# Interface mutations in a minibinder for a YdhG-like protein

The target was a YdhG-like domain-containing protein from Bacteroidota.

Target sequence: MKPAENYILQQPEPYKTILLQLQVLIENTFQEIELKYKYRIPFYYYKGKPFCYLNASHKRQFVDVGIVKGGEIQIHKECLVTEKRKKMASLRYKTIEDIKAEILIEVLKNAASFY

Starting binder sequence: GEEEDALDSVGERVVRYELEGVGNEAELAEARKHDVDEVGFSSPEFLRLQAETIERAMRVFAKDPLNMRIFSDLLAKVRAKLQ

Every complex described here was modelled, and every outcome is a prediction drawn from those models rather than a measurement.

## Binder helices 2 and 4 and the central loop

Round 1 put Leu49→Val into helix 4 of the starting binder, the first parent, and the two ranked about level. Leu49 had only grazed the target's Leu9 and Leu20, whereas the shorter, branched valine rested against both. The closer hydrophobic contact brought no predicted benefit, and the parent was kept.

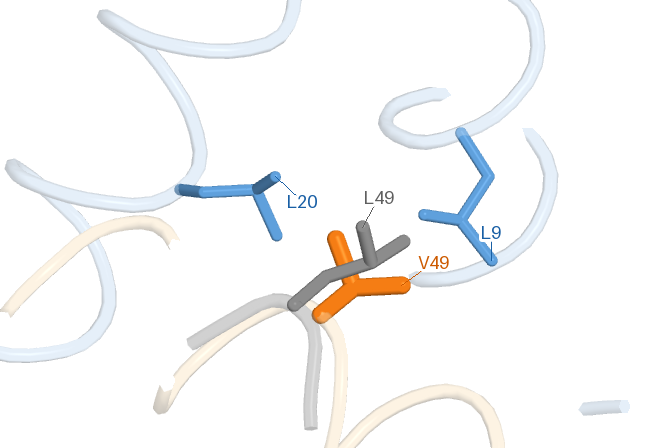
Leu49→Val beside target Leu9 and Leu20, with the old side chain in gray, the new one in orange and target residues in blue. Here and below, any dashes link polar atoms that lie close in one sampled model; a bond that most other predictions lack is treated as absent in the text.

In round 2, Val60→Arg left predicted affinity essentially unchanged. The valine, farther along helix 4, had lain against target Glu97. Arginine could in principle pair with that acid, but it only brushed target Ile96 and formed no salt bridge. Valine stayed.

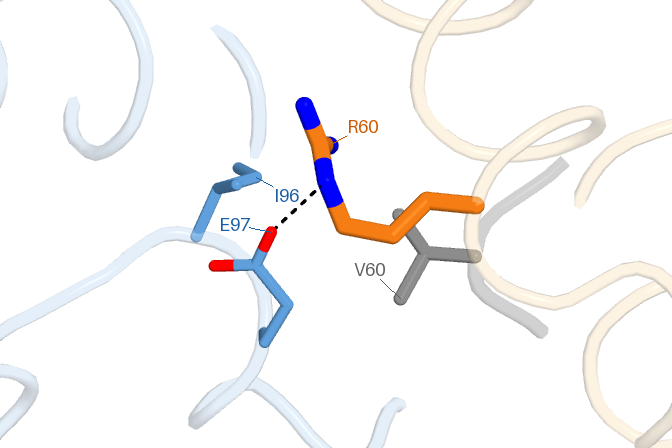
Val60→Arg with target Ile96 and Glu97.

Round 3 tried Asp37→Ser, in the central loop between helices 3 and 4, and it came out even with the parent. A marginal contact with target Lys38 gave way to an equally marginal one with target Pro3, suggesting that little depended on this negative charge. The mutation was not kept.

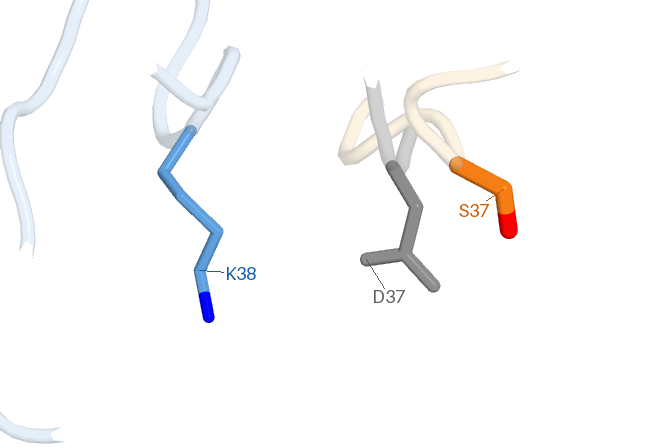
Asp37→Ser near target Lys38.

Glu20→Arg, a charge reversal in helix 2, ranked about the same in round 4 and was set aside. Glutamate had nestled against the target's basic Arg85, Lys86 and Lys87, hydrogen bonding to the backbone from Lys86 through Met88. Arginine held no stable contact there. The contacts do not explain why so large a loss was tolerated, although binder Asp8 and Glu30 gained polar interactions elsewhere.

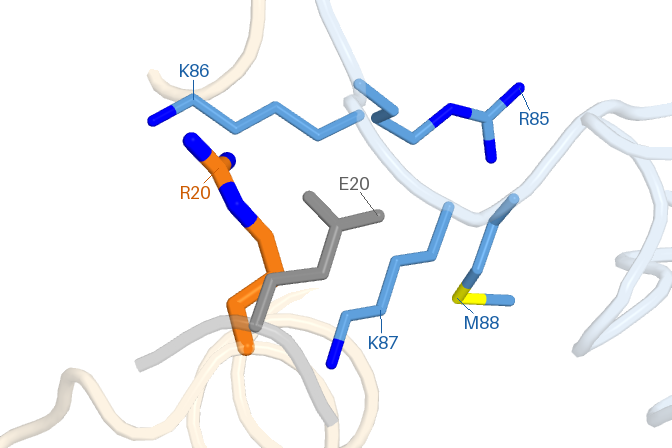
Glu20→Arg beside target Arg85, Lys86, Lys87 and Met88.

Round 5 introduced Asp37→Val, which was neither superior nor inferior by the score. The aspartate's faint contact with target Lys38 disappeared, and valine found no lasting partner. A hydrophobic group at this loop position apparently had nothing to bury itself against, and aspartate remained.

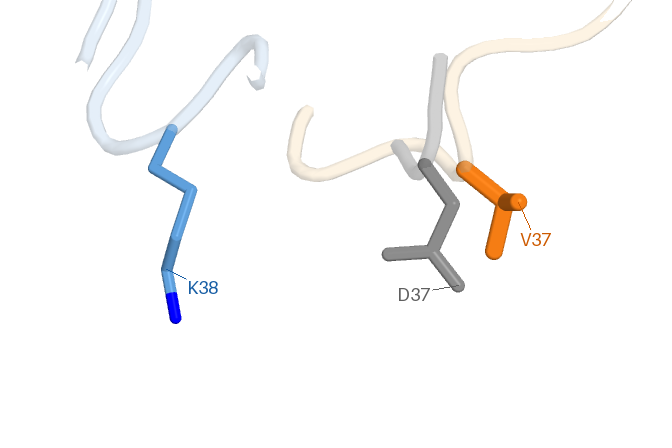
Asp37→Val near target Lys38.

With Arg56→Glu in round 6, predicted affinity stayed about where it was, and the parent was retained. Both side chains just reached target Thr17 from helix 4. Such slight contact with an uncharged residue probably gave the target little reason to prefer either charge.

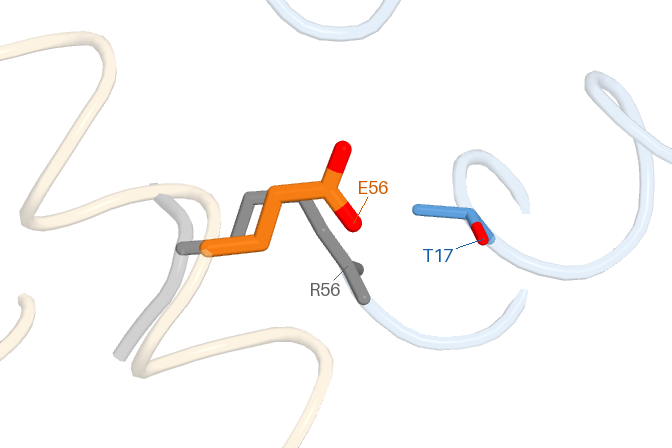
Arg56→Glu next to target Thr17.

Round 7 shortened an acid in helix 2 with Glu18→Asp, and the variant tied with the parent. Aspartate preserved the glutamate's contact with target Tyr39 and added a hydrogen bond to it, while binder Arg32 lost contact with the same tyrosine. The changes may have offset each other, and the mutation was dropped.

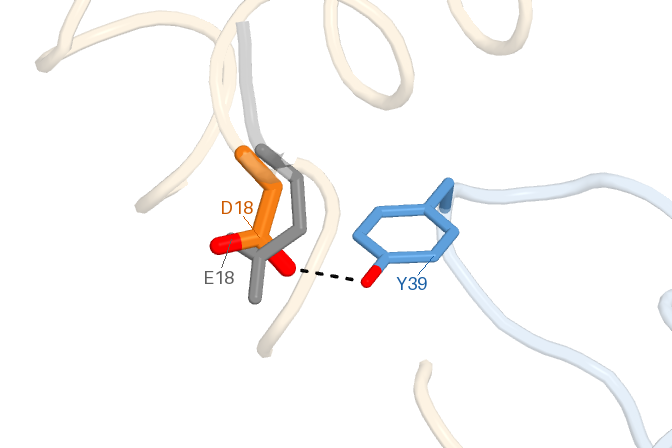
Glu18→Asp beside target Tyr39.

## Binder helices 5 and 2

In round 8, Asn67→Tyr in helix 5 made no appreciable difference to the ranking. Asparagine had skimmed target Ala101 and Glu102. The larger tyrosine lay against target Lys100 and Ala101 and hydrogen bonded to the backbone of Ile99. Extra contact in this region did not translate into a predicted gain, so asparagine stayed.

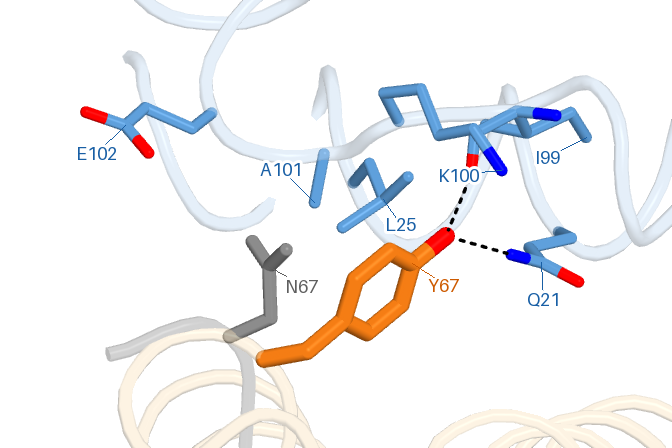
Asn67→Tyr with target Ile99, Lys100, Ala101 and Glu102 among the surrounding residues.

Round 9 made Leu19→Phe in helix 2, and predicted affinity was higher. Leucine had contacted only Val68 on the target, while phenylalanine also reached Tyr39, Phe43, Pro50 and Met88. These residues form an aromatic and aliphatic pocket, which the broad, flat ring probably filled more completely. Nearby, binder Glu12 gained a hydrogen bond to target Asn55, and binder Arg16 gained a salt bridge to target Glu83, though it also approached the like charge of target Arg85. This variant became the parent.

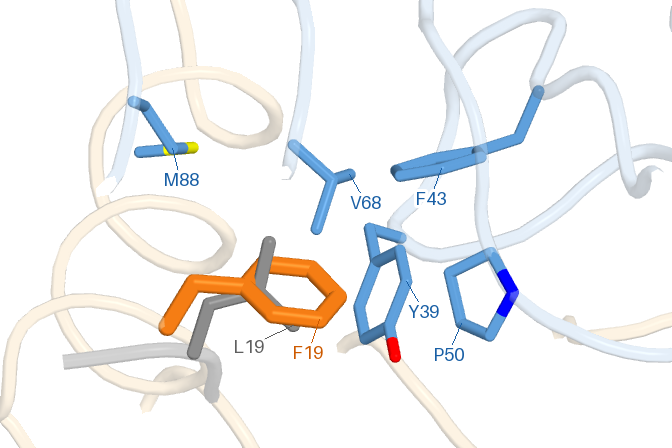
Leu19→Phe among target Tyr39, Phe43, Pro50, Val68 and Met88.

## The target's N-terminus and the pocket around Val68

Round 10 placed Glu38→Thr in the central loop, and it ranked alongside the new parent. Glutamate had run along target Lys2, Pro3 and Ala4 and hydrogen bonded to the Ala4 backbone. The shorter threonine maintained none of this, and the bond from binder Gly40 to target Lys2 also went. That grip on the N-terminus seemed to contribute little. The parent stood.

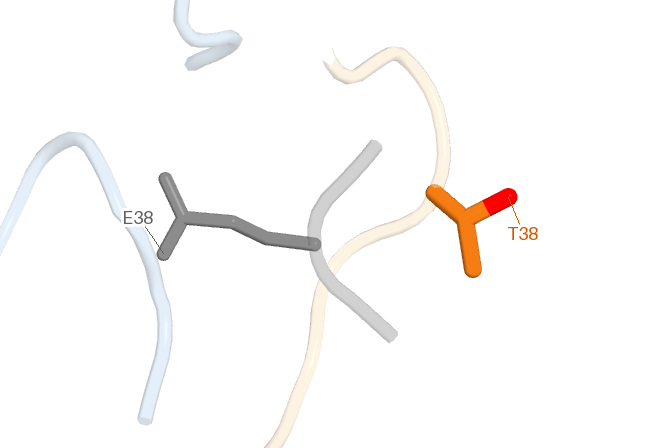
Glu38→Thr with the old binder overlaid on the new pose and no target residue near enough to draw.

Val39→Lys, one step along the loop, was comparable by the score in round 11 and was not adopted. Valine had made glancing contact with target Lys2, and the new lysine lay against target Glu34 instead. Although their charges were complementary, no salt bridge appeared, which may explain the lack of effect.

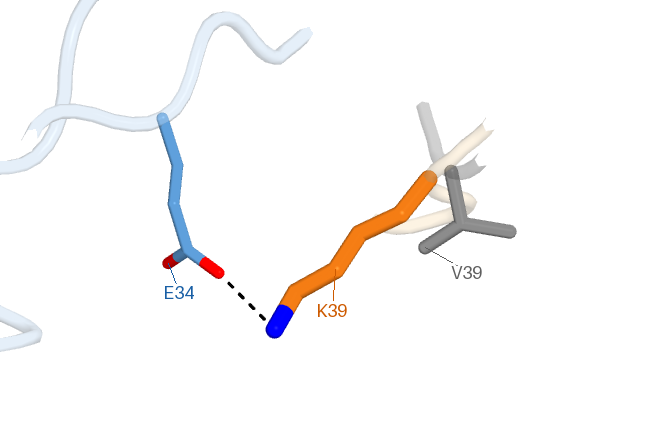
Val39→Lys beside target Glu34.

In round 12, Ser43→Val came out neither ahead nor behind in the prediction. The loop serine had been at the fringe of target Glu5, while valine leaned on target Met1. Chain ends are often mobile, so a hydrophobic contact there may offer little support. Serine was retained.

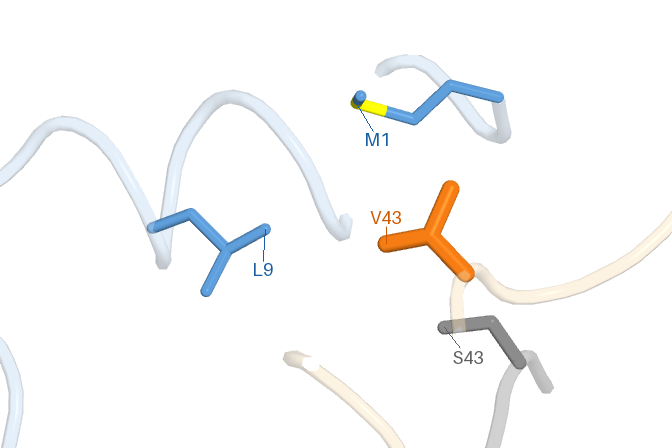
Ser43→Val with target Met1 and Leu9.

Round 13 tested Phe19→Val, which ranked lower than the parent. From helix 2, valine still reached target Val68 and Met88 and also met Lys87, but it lost the ring's contacts with Tyr39, Phe43 and Pro50. The salt bridge between binder Arg16 and target Glu83 went too. Hydrophobic character without sufficient size seemed inadequate for this pocket, and phenylalanine stayed.

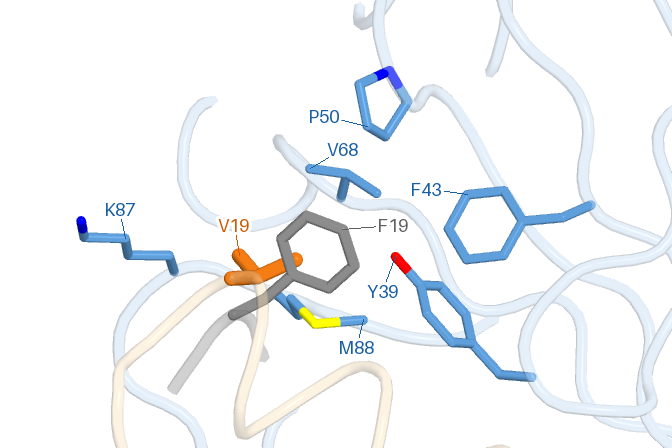
Phe19→Val among target Tyr39, Phe43, Pro50, Val68, Lys87 and Met88.

Glu38→Trp in round 14 gave a predicted affinity much like the parent's. The bulky indole merely brushed target Lys2, giving up the glutamate's contacts with target Pro3 and Ala4 and its hydrogen bond. Together with the threonine result, this suggested a loop position tolerant of very different sizes. Glutamate was left in place.

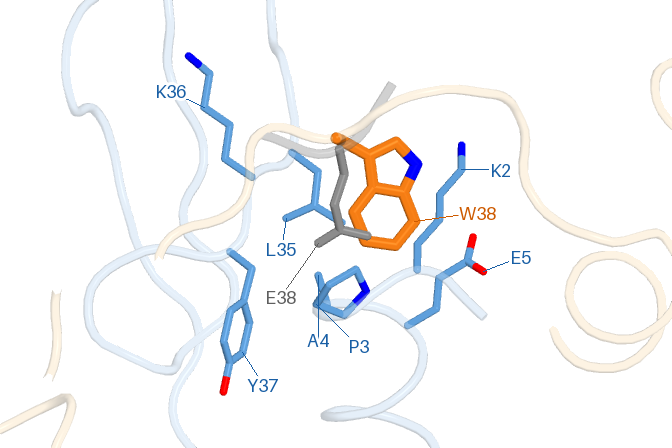
Glu38→Trp near target Lys2 through Glu5 and Leu35 through Tyr37.

Round 15 tested Phe19→Glu, which came out behind in the prediction and was discarded. Of the target's pocket residues, glutamate kept only Val68, although its backbone hydrogen bonded to target Lys87. Binder Arg16 again lost its salt bridge. A carboxylate is poorly suited to nonpolar surroundings, but since leucine and valine also trailed phenylalanine, incomplete filling of the pocket was the likeliest shared cause.

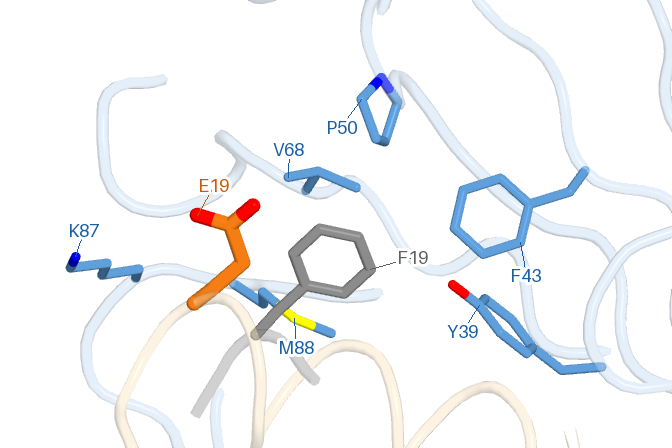
Phe19→Glu among target Tyr39, Phe43, Pro50, Val68, Lys87 and Met88.

## The target helix around Val24 and the binder's central loop

In round 16, Ala57→Leu in helix 4 was superior by the score. Alanine had scarcely reached target Gln21, whereas leucine settled against Gln21, Val24 and Leu25 on one face of a target helix. The longer side chain probably covered nonpolar surface that a methyl group could not. Neighboring contacts shifted as well, with binder Thr53 meeting target Val24 as binder Gln50 left it. The variant, carrying Phe19 and Leu57, became the parent.

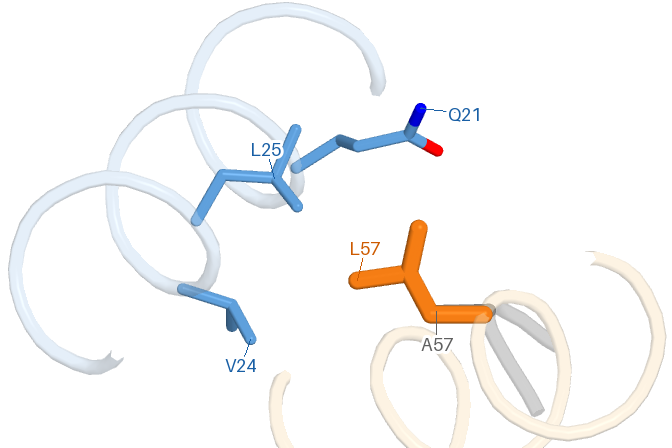
Ala57→Leu beside target Gln21, Val24 and Leu25, with the old binder overlaid on the new pose.

Round 17 lengthened a loop acid with Asp37→Glu, and the ranking hardly moved. Aspartate had no persistent target contact in this parent, and glutamate only grazed target Pro3. Like serine and valine before it, the replacement engaged very little of the target and was not carried forward.

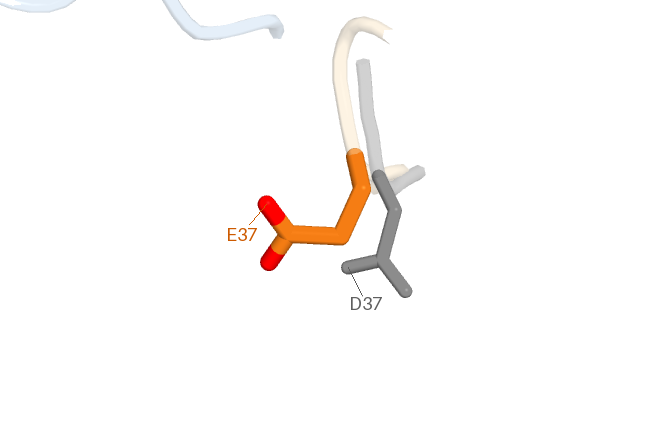
Asp37→Glu, with no target residue close enough to be shown.

Round 18 brought Leu74→Lys into helix 5, and predicted affinity was far higher. In the parent, leucine made only slight contact with target Val24. Lysine lay against that valine and formed a salt bridge with target Glu27. It probably suited the site because its hydrocarbon stem could cover a nonpolar residue while its charged tip reached an acid one helical turn away. Elsewhere, binder Leu49 gained contact with target Leu9, and binder Thr53 lost target Gln21 and Val24. This variant became the parent.

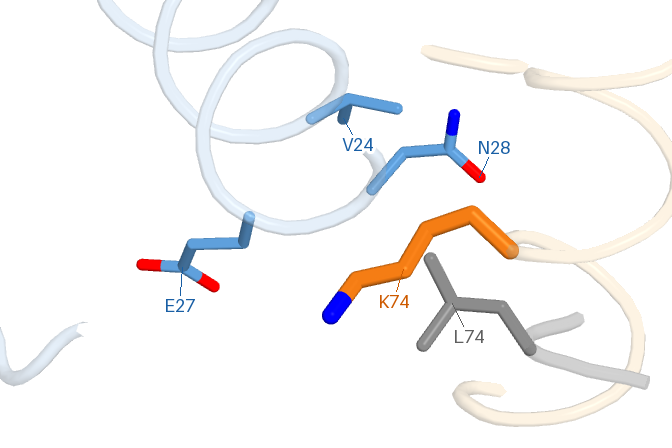
Leu74→Lys with target Val24, Glu27 and Asn28.

In round 19, Leu49→Ala ranked on a par with the parent, which was kept. The helix 4 leucine had rested on target Leu9, Lys16 and Leu20, while alanine only skimmed the two leucines. Binder Glu38 also lost contacts with the target's N-terminus. As valine had been neutral too, side-chain size at position 49 appeared to matter little over this range.

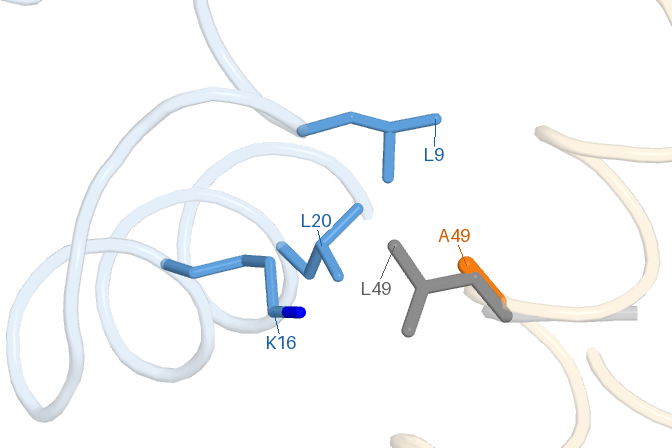
Leu49→Ala beside target Leu9, Lys16 and Leu20.

## The interface as a whole

The best design was the round 18 variant, which combined Leu19→Phe, Ala57→Leu and Leu74→Lys. It ranked far higher than the starting binder, and its interface was predicted with confidence.

Final binder sequence: GEEEDALDSVGERVVRYEFEGVGNEAELAEARKHDVDEVGFSSPEFLRLQAETIERLMRVFAKDPLNMRIFSDKLAKVRAKLQ

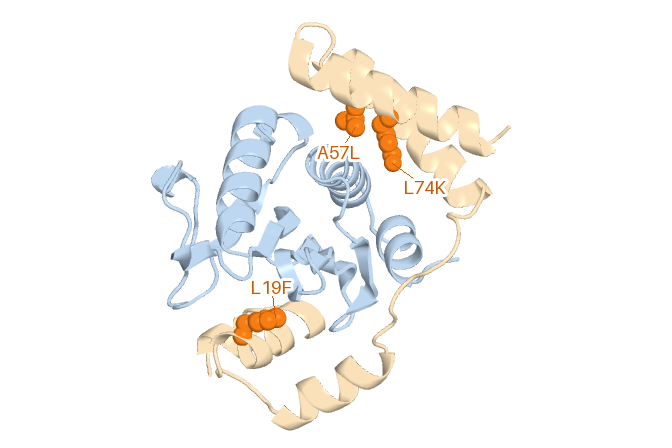
The final complex, with the target in pale blue, the binder in pale orange and the mutated side chains Phe19, Leu57 and Lys74 as orange spheres.

The predictions favored a binder that engaged two regions of this target. In the pocket formed by target Tyr39, Phe43, Pro50, Val68 and Met88, they favored a large aromatic side chain at binder position 19, though phenylalanine was the only ring tried. Along the target helix from Gln21 to Glu27, they favored leucine over alanine at binder position 57, and at position 74 a long, positively charged side chain able to meet both Val24 and Glu27. Binder Leu57 lay against target Gln21 and Ile96 in the final model, so its nonpolar bulk may have mattered more than its exact partners.

Other contacts were present in both the starting and final models. Binder Val15 lay on target Tyr39, Tyr53 and Met88, binder Phe46 sat among target Ile8, Leu9 and Leu20, and binder Glu12 paired with target Arg60 and Arg92. These positions were never mutated, so their contributions remained untested.

The predictions argued against a smaller aliphatic or an acidic residue at binder position 19. They gave no reward for the substitutions tried in the central loop or at positions 18, 20, 49, 56, 60 and 67, even when new contacts appeared. What they favored was an aromatic ring in the pocket, with hydrophobic bulk and a well-placed positive charge against the target helix.